Biochemist: A methionine in a loop of the target sits among the residues this nanobody faces. The target is a SnoaL-like domain-containing protein from Actinomycetes.

Its sequence is: MTDQTDRQDISDVLVRYATGIDRRDWPLFRTVFTDDCELDYGEIGTWHGVDAVVDFMVSAHEMAGHTLHRITNQAIDAHGDTATARAYVDALIMAPDNTSGVNAVGFYDDEFVRTDAGWRIRRRRFTTVLVRTVRP

The starting nanobody is: QLQLVESGGGLVQAGGSLRLSCTASGSTSAMGWFRQGPGKEREFVAVIYLYNGQIYYVDSVKGRFTISRDNAKNTLYLQMNSLKSEDTAVYYCAAVGKSNGRTRKYWGKGTRVTVSS

Co-folded model of the target and the binder:
Amino acid sequence: MTDQTDRQDISDVLVRYATGIDRRDWPLFRTVFTDDCELDYGEIGTWHGVDAVVDFMVSAHEMAGHTLHRITNQAIDAHGDTATARAYVDALIMAPDNTSGVNAVGFYDDEFVRTDAGWRIRRRRFTTVLVRTVRP
Amino acid sequence: QLQLVESGGGLVQAGGSLRLSCTASGSTSAMGWFRQGPGKEREFVAVIYLYNGQIYYVDSVKGRFTISRDNAKNTLYLQMNSLKSEDTAVYYCAAVGKSNGRTRKYWGKGTRVTVSS
């Protein structure tokens, strides 16, 4: 339809990423990515395929306390059936008792494709700016 | 499918030490200890995450308990020093691992620790 509609749909995918993780709604989270997606999180790890991505996210968050992923400053460039986006991520992942945790801040550089089910991320690179311990 | 077997619980006097072990039957990506004291809800004690090496403790055990893992043996340890009566609980091992194609959290049956004064 219009570039504005595509930008909104892509933004909704980025929000759904955060919502899926922070609610531990893994079926919802799965809909963010293509089946053959590739994620590069640097020293944290790299994953090929949505199953591997979900397995990693479950591993990182299932025994966590509160988590909060803020996806901001979304710069989206959509062209037909493909798009790129850079966004800032500010993620807080607390220990199970919510008294300490990790704050990870950085960039997502994402490649999107339009599928029969809507826009999905095919490739993501996470670039870390800061990782710090959070305490009361 | 994934089995977690705890051991090392027992009766110990206040000020004493115990070492708990938890062996996993398969690969895990995060492991931790939780405990449930008499009349209380299960509470977090310590966790170790493989993907980034982070370790967390509940404040009440910091400086007294040490979590560690032997990756080759798929075994998690909890060294408990300077034990107090408030540490009396059933201690449960928890792990995130893959079974039947799904990654999820698993619990052991628990091992009882009793700290007498």

How do they meet?

Structural biologist: Every structure and every verdict on binding here is computed, not measured. Numbering runs sequentially along each chain, without an antibody scheme. That methionine, target Met63, touches binder Val96 and Lys105, and its backbone hydrogen-bonds to binder Tyr49. On the preceding target helix, Asp55 forms a salt bridge with binder Lys98. In another target loop, Pro96 rests against binder Phe34, Phe44 and Val47. Each trial is compared with the parent, meaning the best design so far.

Biochemist: What happens with Gly32Leu and Gln54Met in the binder?

Structural biologist: The pair is predicted to impair binding severely. In the parent, Gly32 grazes target Met63 and Gln54 lies against target Val102. The variant has no reliable modelled placement, so its contacts are unknown and neither substitution can be singled out.

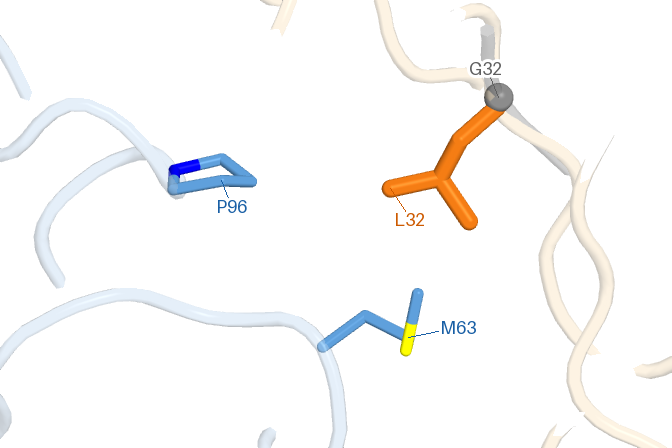
Binder Gly32Leu near target Met63 and Pro96, with the old residue in gray, the new side chain in orange and target residues in blue. Each close-up shows one of several predicted models, with close polar atoms joined by dashes; a bond that most other predictions lack is treated as absent in the text.

Biochemist: What about Tyr49Trp?

Structural biologist: It is predicted to improve binding, and this design becomes the parent. The tyrosine hydrogen-bonds to the backbone of target Met63. Tryptophan instead bonds to the backbone of target Ser59 and Ala60 and nestles against Ala60, Met63 and Ala64. Its broader ring probably covers this nonpolar patch better while still offering a hydrogen-bond donor. The gain comes despite binder Lys62 now lying near target Arg135, another positive charge.

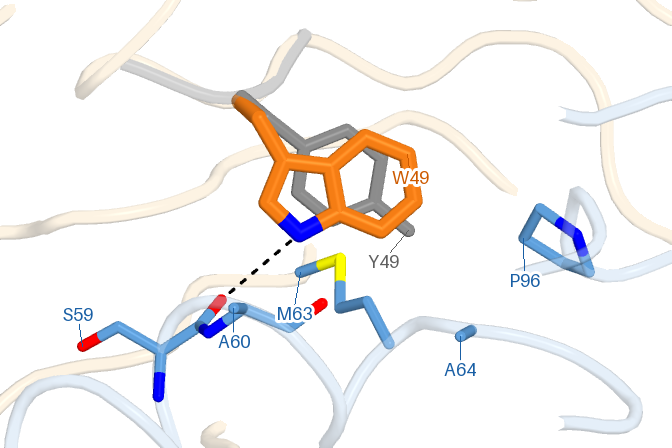
Binder Tyr49Trp with target Ser59, Ala60, Met63 and Ala64.

Biochemist: And Ala95Arg with Lys105Val?

Structural biologist: That is expected to be a much weaker binder. Binder Ala95 only brushes target Met63, while Lys105 rests against it. Afterwards, no dependable pose emerges. A long, charged arginine may fit poorly beside the methionine, but the trial cannot separate that from losing the lysine.

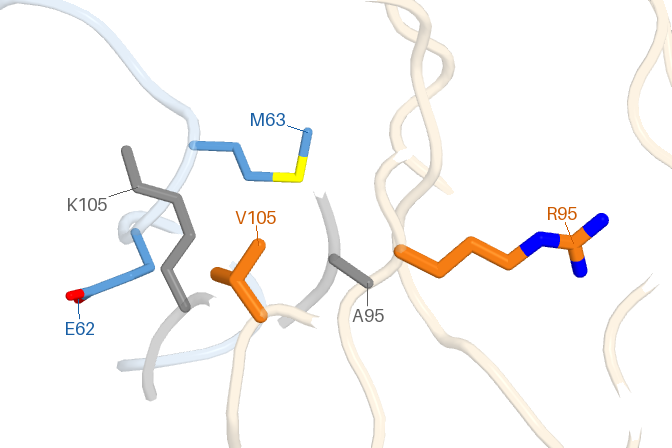
Binder Lys105Val and Ala95Arg with target Glu62 and Met63.

Biochemist: How does Gly32Arg fare?

Structural biologist: It is predicted to be very harmful. Glycine has no side chain and hardly meets target Met63, and with arginine the binder cannot be placed with confidence. Bringing both bulk and charge to a nonpolar spot is a plausible cause.

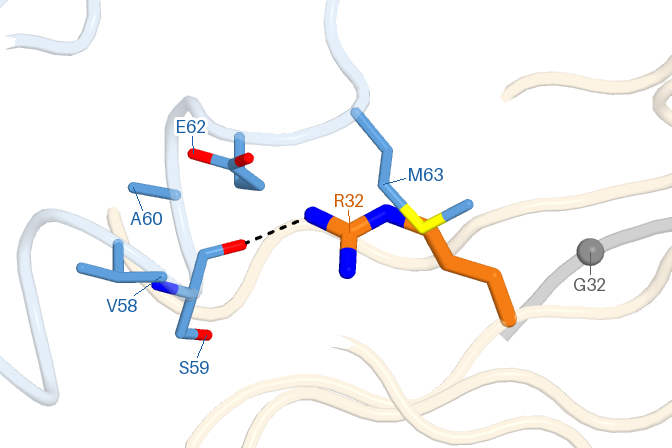
Binder Gly32Arg with target Ser59, Ala60, Glu62 and Met63.

Biochemist: What do Ala30Trp and Thr103Met do together?

Structural biologist: They are expected to reduce affinity sharply. Binder Trp30 presses on target Met63, which alanine only skims. Binder Met103 still touches target Asp55 and Val58 but lacks threonine's hydrogen bond to Asp55. Binder Trp107 also reaches target Met63, while Trp49 loses that contact and its bond to target Ser59. The new contacts may be displacing more useful ones.

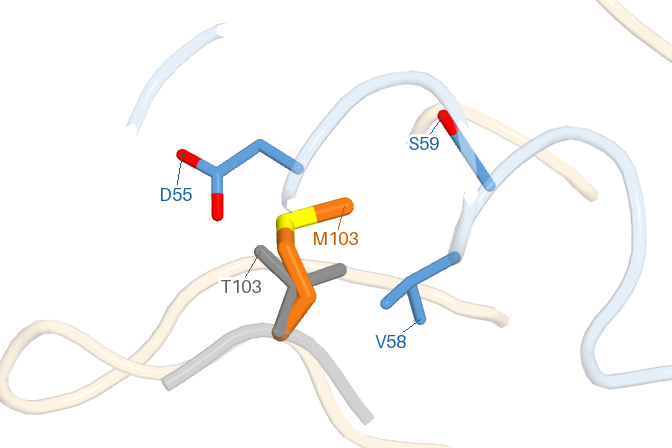
Binder Thr103Met with target Asp55, Val58 and Ser59.

Biochemist: What about Tyr56Phe with Thr103Pro?

Structural biologist: This variant is predicted to bind more tightly, and both substitutions pass into the new parent. Binder Phe56 keeps tyrosine's contacts with target Ala95 and Gly101 and adds Ser100 and Val102, perhaps because the ring settles better without a hydroxyl. Binder Pro103 gives up the hydrogen bond to target Asp55 but lies along Asp55, Val58 and Ser59. Binder Trp49 now reaches target Ile93 and trades its backbone bond at Ser59 for one at Met63. This trial alone cannot divide the credit.

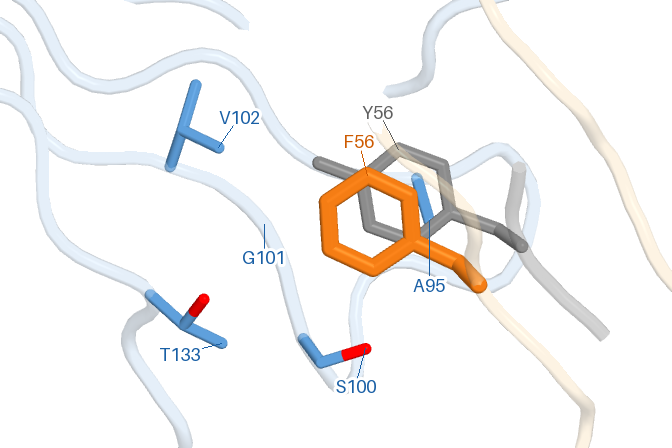
Binder Tyr56Phe with target Ala95, Ser100, Gly101 and Val102.

Biochemist: And Pro103Thr with Lys105Leu?

Structural biologist: Together they are predicted to impair binding. The restored threonine touches target Val58 and Ser59 but misses Asp55. Leucine scarcely reaches target Glu62 and Met63, both of which the lysine lies against, and binder Arg102 leaves target Val58. Thinner contact along this stretch probably explains the loss.

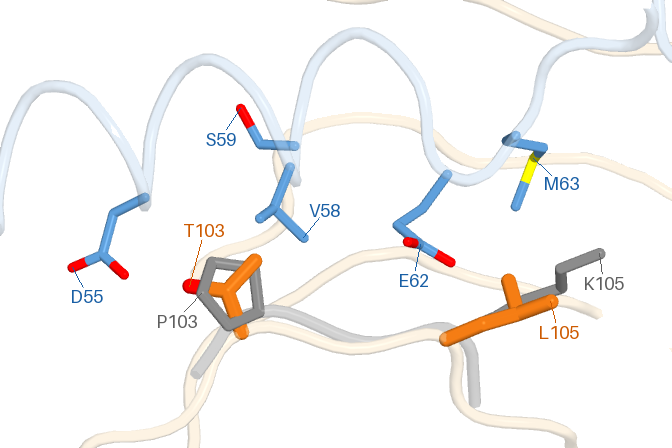
Binder Pro103Thr and Lys105Leu with target Asp55, Val58, Ser59, Glu62 and Met63.

Biochemist: What does Trp49Asn do?

Structural biologist: The design is predicted to bind far more weakly. In the parent, the tryptophan bonds to the backbone of target Met63 and touches Ala64, Ile93 and Met94. Asparagine offers just a hydrogen bond to the backbone of target Ser59. The pose shifts, and binder Phe34 comes off target Pro96. A small polar group apparently cannot replace a ring that spans separate stretches of the target.

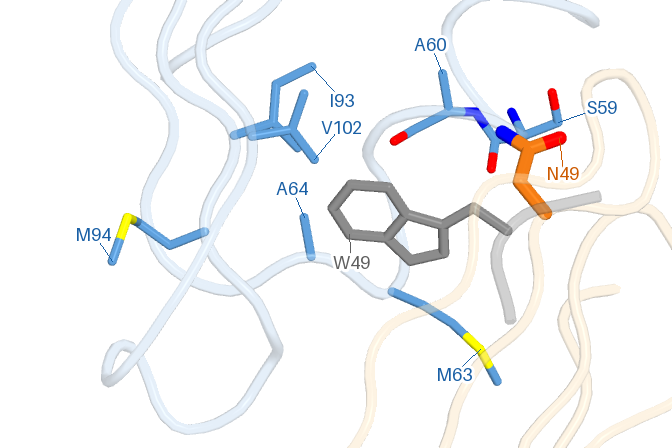
Binder Trp49Asn with target Ser59, Met63, Ala64, Ile93 and Met94.

Biochemist: How about Ala94Ile with Arg102Lys?

Structural biologist: A large drop in affinity is expected. Binder Ile94 meets target Met63 more fully than alanine does, but Lys102 finds no lasting contact to replace arginine's with target Val58. Binder Trp49 moves toward target Ala60, losing Ile93 and the Met63 backbone bond. That rearrangement may be costly, though either substitution could cause it.

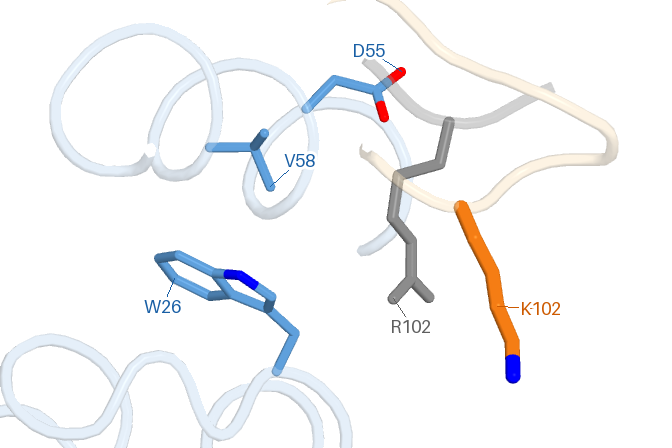
Binder Arg102Lys with target Trp26, Asp55 and Val58.

Biochemist: And the binder substitutions Phe56Gln and Ala95Phe?

Structural biologist: They are predicted to be highly harmful. One removes the ring lying on target Ala95, Ser100, Gly101 and Val102. The other adds a ring where the binder's own Ala95 just grazes target Met63. Lost packing and crowding are both possible, but there is no trustworthy pose to distinguish them.

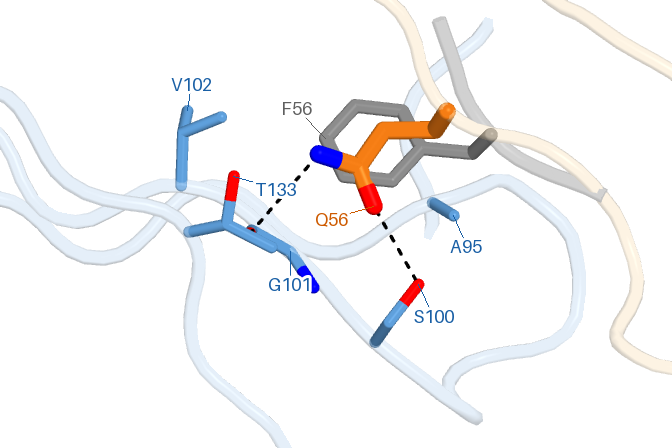
Binder Phe56Gln with target Ala95, Ser100, Gly101 and Val102.

Biochemist: What comes of Tyr51Asn?

Structural biologist: It is expected to give a weaker binder. Tyrosine leans on Phe56 and Ala60 of the target helix, whereas asparagine holds no steady contact, probably because it is too short and polar. Binder Trp49 also slips away from target Ile93 and Met94.

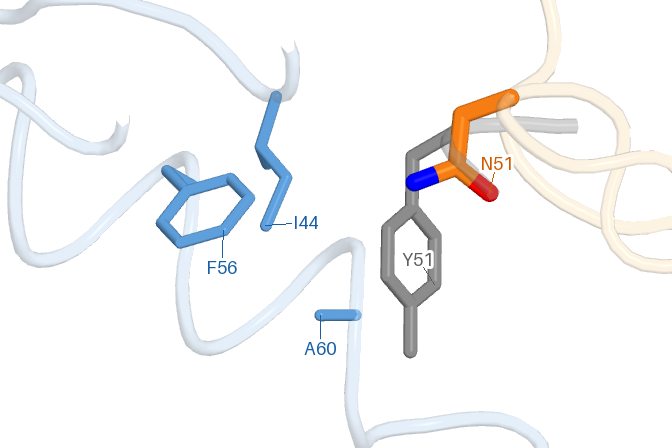
Binder Tyr51Asn with target Ile44, Phe56 and Ala60.

Biochemist: And Tyr51Lys?

Structural biologist: This too is predicted to impair binding. Lysine hydrogen-bonds to the backbone of target Ile44, but the packing against target Phe56 and Ala60 is gone, and binder Trp49 again loses target Ile93 and Met94. The new bond seems a poor exchange for an aromatic ring on a nonpolar surface.

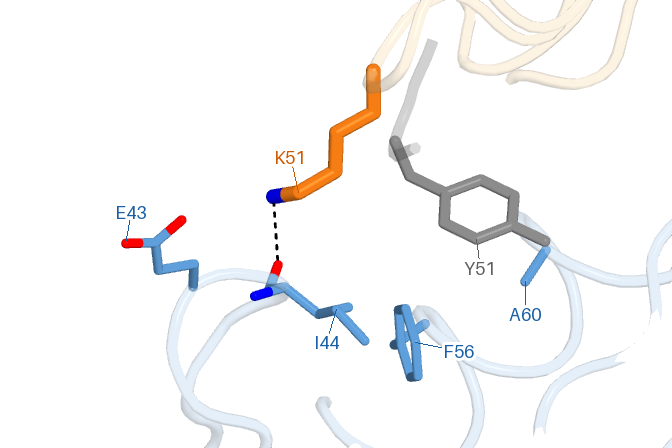
Binder Tyr51Lys with target Glu43, Ile44, Phe56 and Ala60.

Biochemist: What about Ser29Thr with Tyr51Arg?

Structural biologist: That combination is predicted to bind much more weakly. In the parent, Ser29 bonds to the backbone of target Ser59, and Tyr51 covers target Phe56 and Ala60. The variant yields no convincing arrangement. Losing the ring probably contributes, as in the other trials at that position, but the threonine's share is unknown.

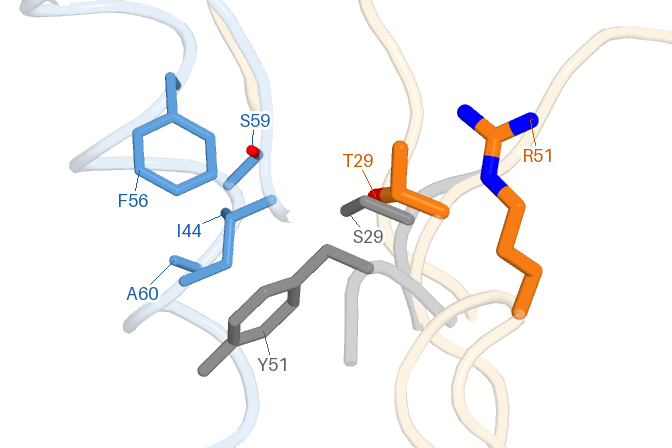
Binder Tyr51Arg and Ser29Thr, with the variant laid onto the parent's pose, beside target Ile44, Phe56, Ser59 and Ala60.

Biochemist: How does Gly32Phe turn out?

Structural biologist: It is expected to reduce affinity. The ring reaches target Met63 and Pro96, where glycine offers almost nothing, but binder Ala30 and Val47 lose their own contacts with Met63. The penalty is milder than with arginine, so a nonpolar side chain seems easier to accommodate, although it still appears to disturb its neighbours.

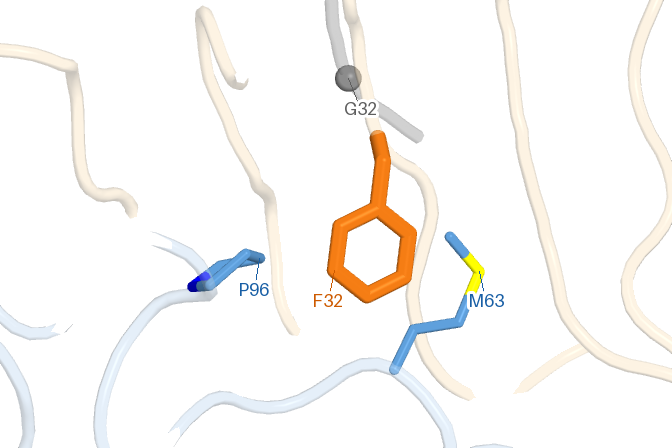
Binder Gly32Phe with target Met63 and Pro96.

Biochemist: What does Arg104Thr do?

Structural biologist: It is predicted to be harmless, leaving binding about the same, and is not carried forward. Both side chains only skim target Glu62, which suggests that this position contributes little. Binder Phe56 loses touch with target Val102 without evident cost.

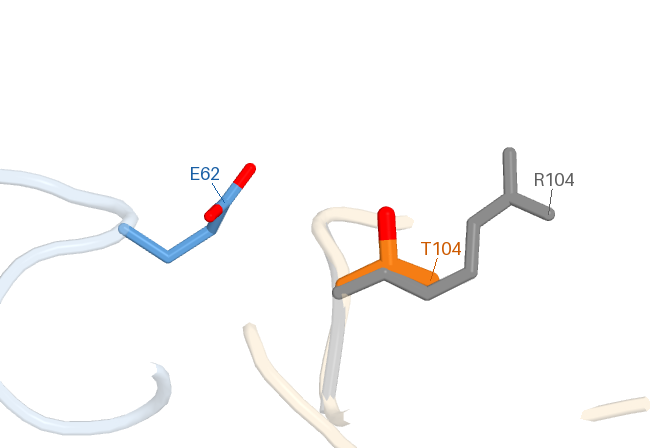
Binder Arg104Thr with target Glu62.

Biochemist: And Val96Ile with Arg102Trp?

Structural biologist: They are predicted to impair binding greatly. Binder Ile96 keeps valine's contacts with target Glu62 and Met63 but loses Ser59. Binder Trp102 meets target Trp26 and Pro27 in place of Val58. Binder Ser29 and Trp49 lose their bonds to the target backbone, and Phe34 leaves target Pro96, so the larger side chains may be unseating the wider interface.

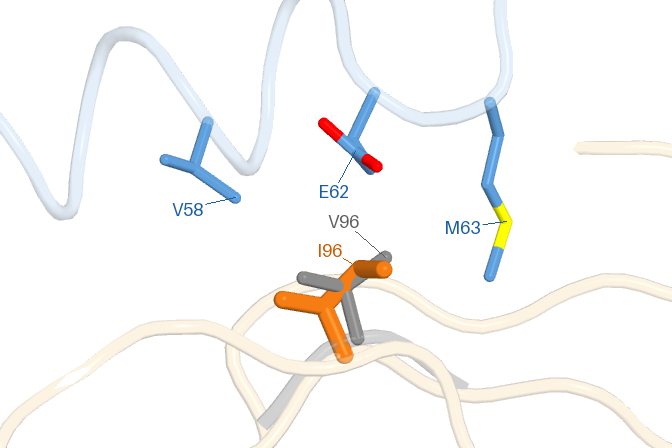
Binder Val96Ile, with the parent laid onto the new pose, beside target Val58, Glu62 and Met63.

Biochemist: What about Lys105Val alone?

Structural biologist: The variant is predicted to bind more weakly. Valine keeps target Glu62 but loses Met63, and binder Arg102 comes off target Val58. Lysine probably suits this spot because its long chain can lie against the methionine while its charge complements the glutamate. The heavier loss when Ala95Arg accompanies it hints that the arginine adds harm, though the parents differ.

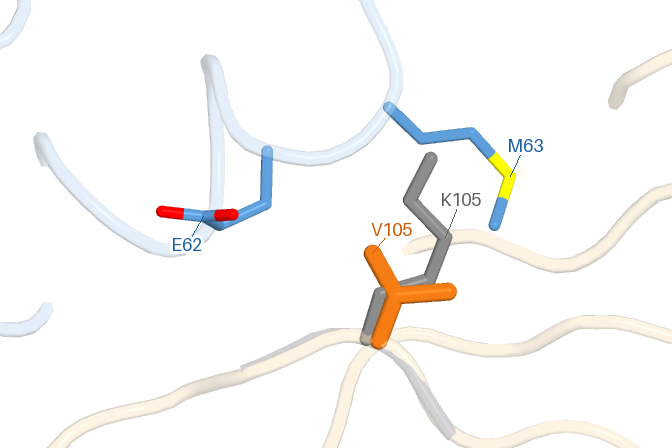
Binder Lys105Val with target Glu62 and Met63.

Biochemist: What happens with Phe56Tyr in the binder?

Structural biologist: It is expected to reduce affinity steeply. Tyrosine retains target Ala95 and Gly101 but loses Ser100 and Val102, and binder Trp49 gives up target Ile93 and the Met63 backbone bond. Only a hydroxyl is added, so this isolates the value of phenylalanine in this parent. The polar group may keep the ring from seating closely.

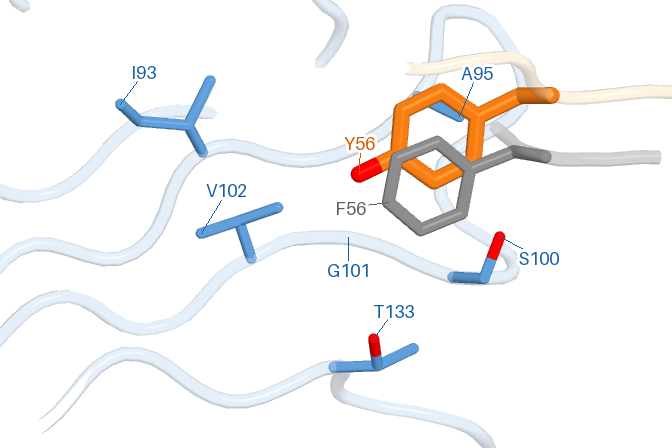
Binder Phe56Tyr with target Ile93, Ala95, Ser100, Gly101 and Val102.

Biochemist: Which design comes out best overall?

Structural biologist: The one carrying Tyr49Trp, Tyr56Phe and Thr103Pro, which is predicted to bind far more tightly than the starting nanobody.

Its sequence is: QLQLVESGGGLVQAGGSLRLSCTASGSTSAMGWFRQGPGKEREFVAVIWLYNGQIFYVDSVKGRFTISRDNAKNTLYLQMNSLKSEDTAVYYCAAVGKSNGRPRKYWGKGTRVTVSS

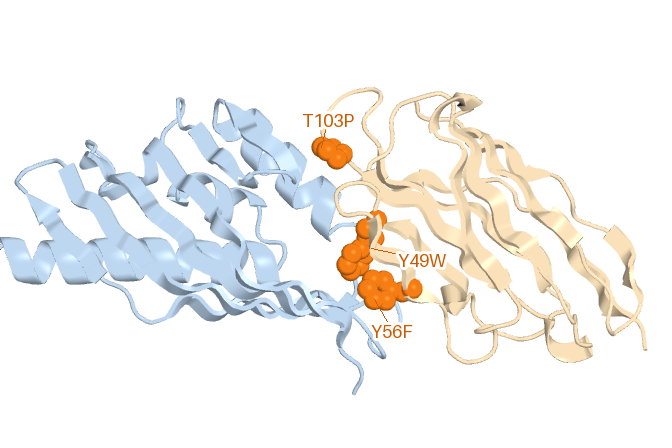
The whole final complex, with the target in pale blue, the binder in pale orange and binder Trp49, Phe56 and Pro103 as orange spheres.

Biochemist: So what does this target want from a binder?

Structural biologist: The predictions favor aromatic rings on its nonpolar patches. Single substitutions support binder Trp49, which bonds to the backbone of target Met63 and reaches Ala64, Ile93 and Met94; binder Tyr51, against target Phe56 and Ala60; and a ring without a hydroxyl at binder position 56, against target Ala95 and Ser100 through Val102. They also support the long, positive Lys105 beside target Glu62 and Met63.

Other contacts belong to the best model but lack a separate test. Binder Phe34 and Phe44 cover target Pro96, and binder Ser29, Val96, Arg102 and Pro103 line the target helix, where binder Lys98 pairs with Asp55. Binder position 104 tolerates threonine.

The predictions favor keeping glycine at binder position 32 and, less certainly because the evidence comes from paired substitutions, alanine at 30, 94 and 95. They argue against adding bulk or charge at those small positions around target Met63, and against trading an aromatic contact for a lone hydrogen bond.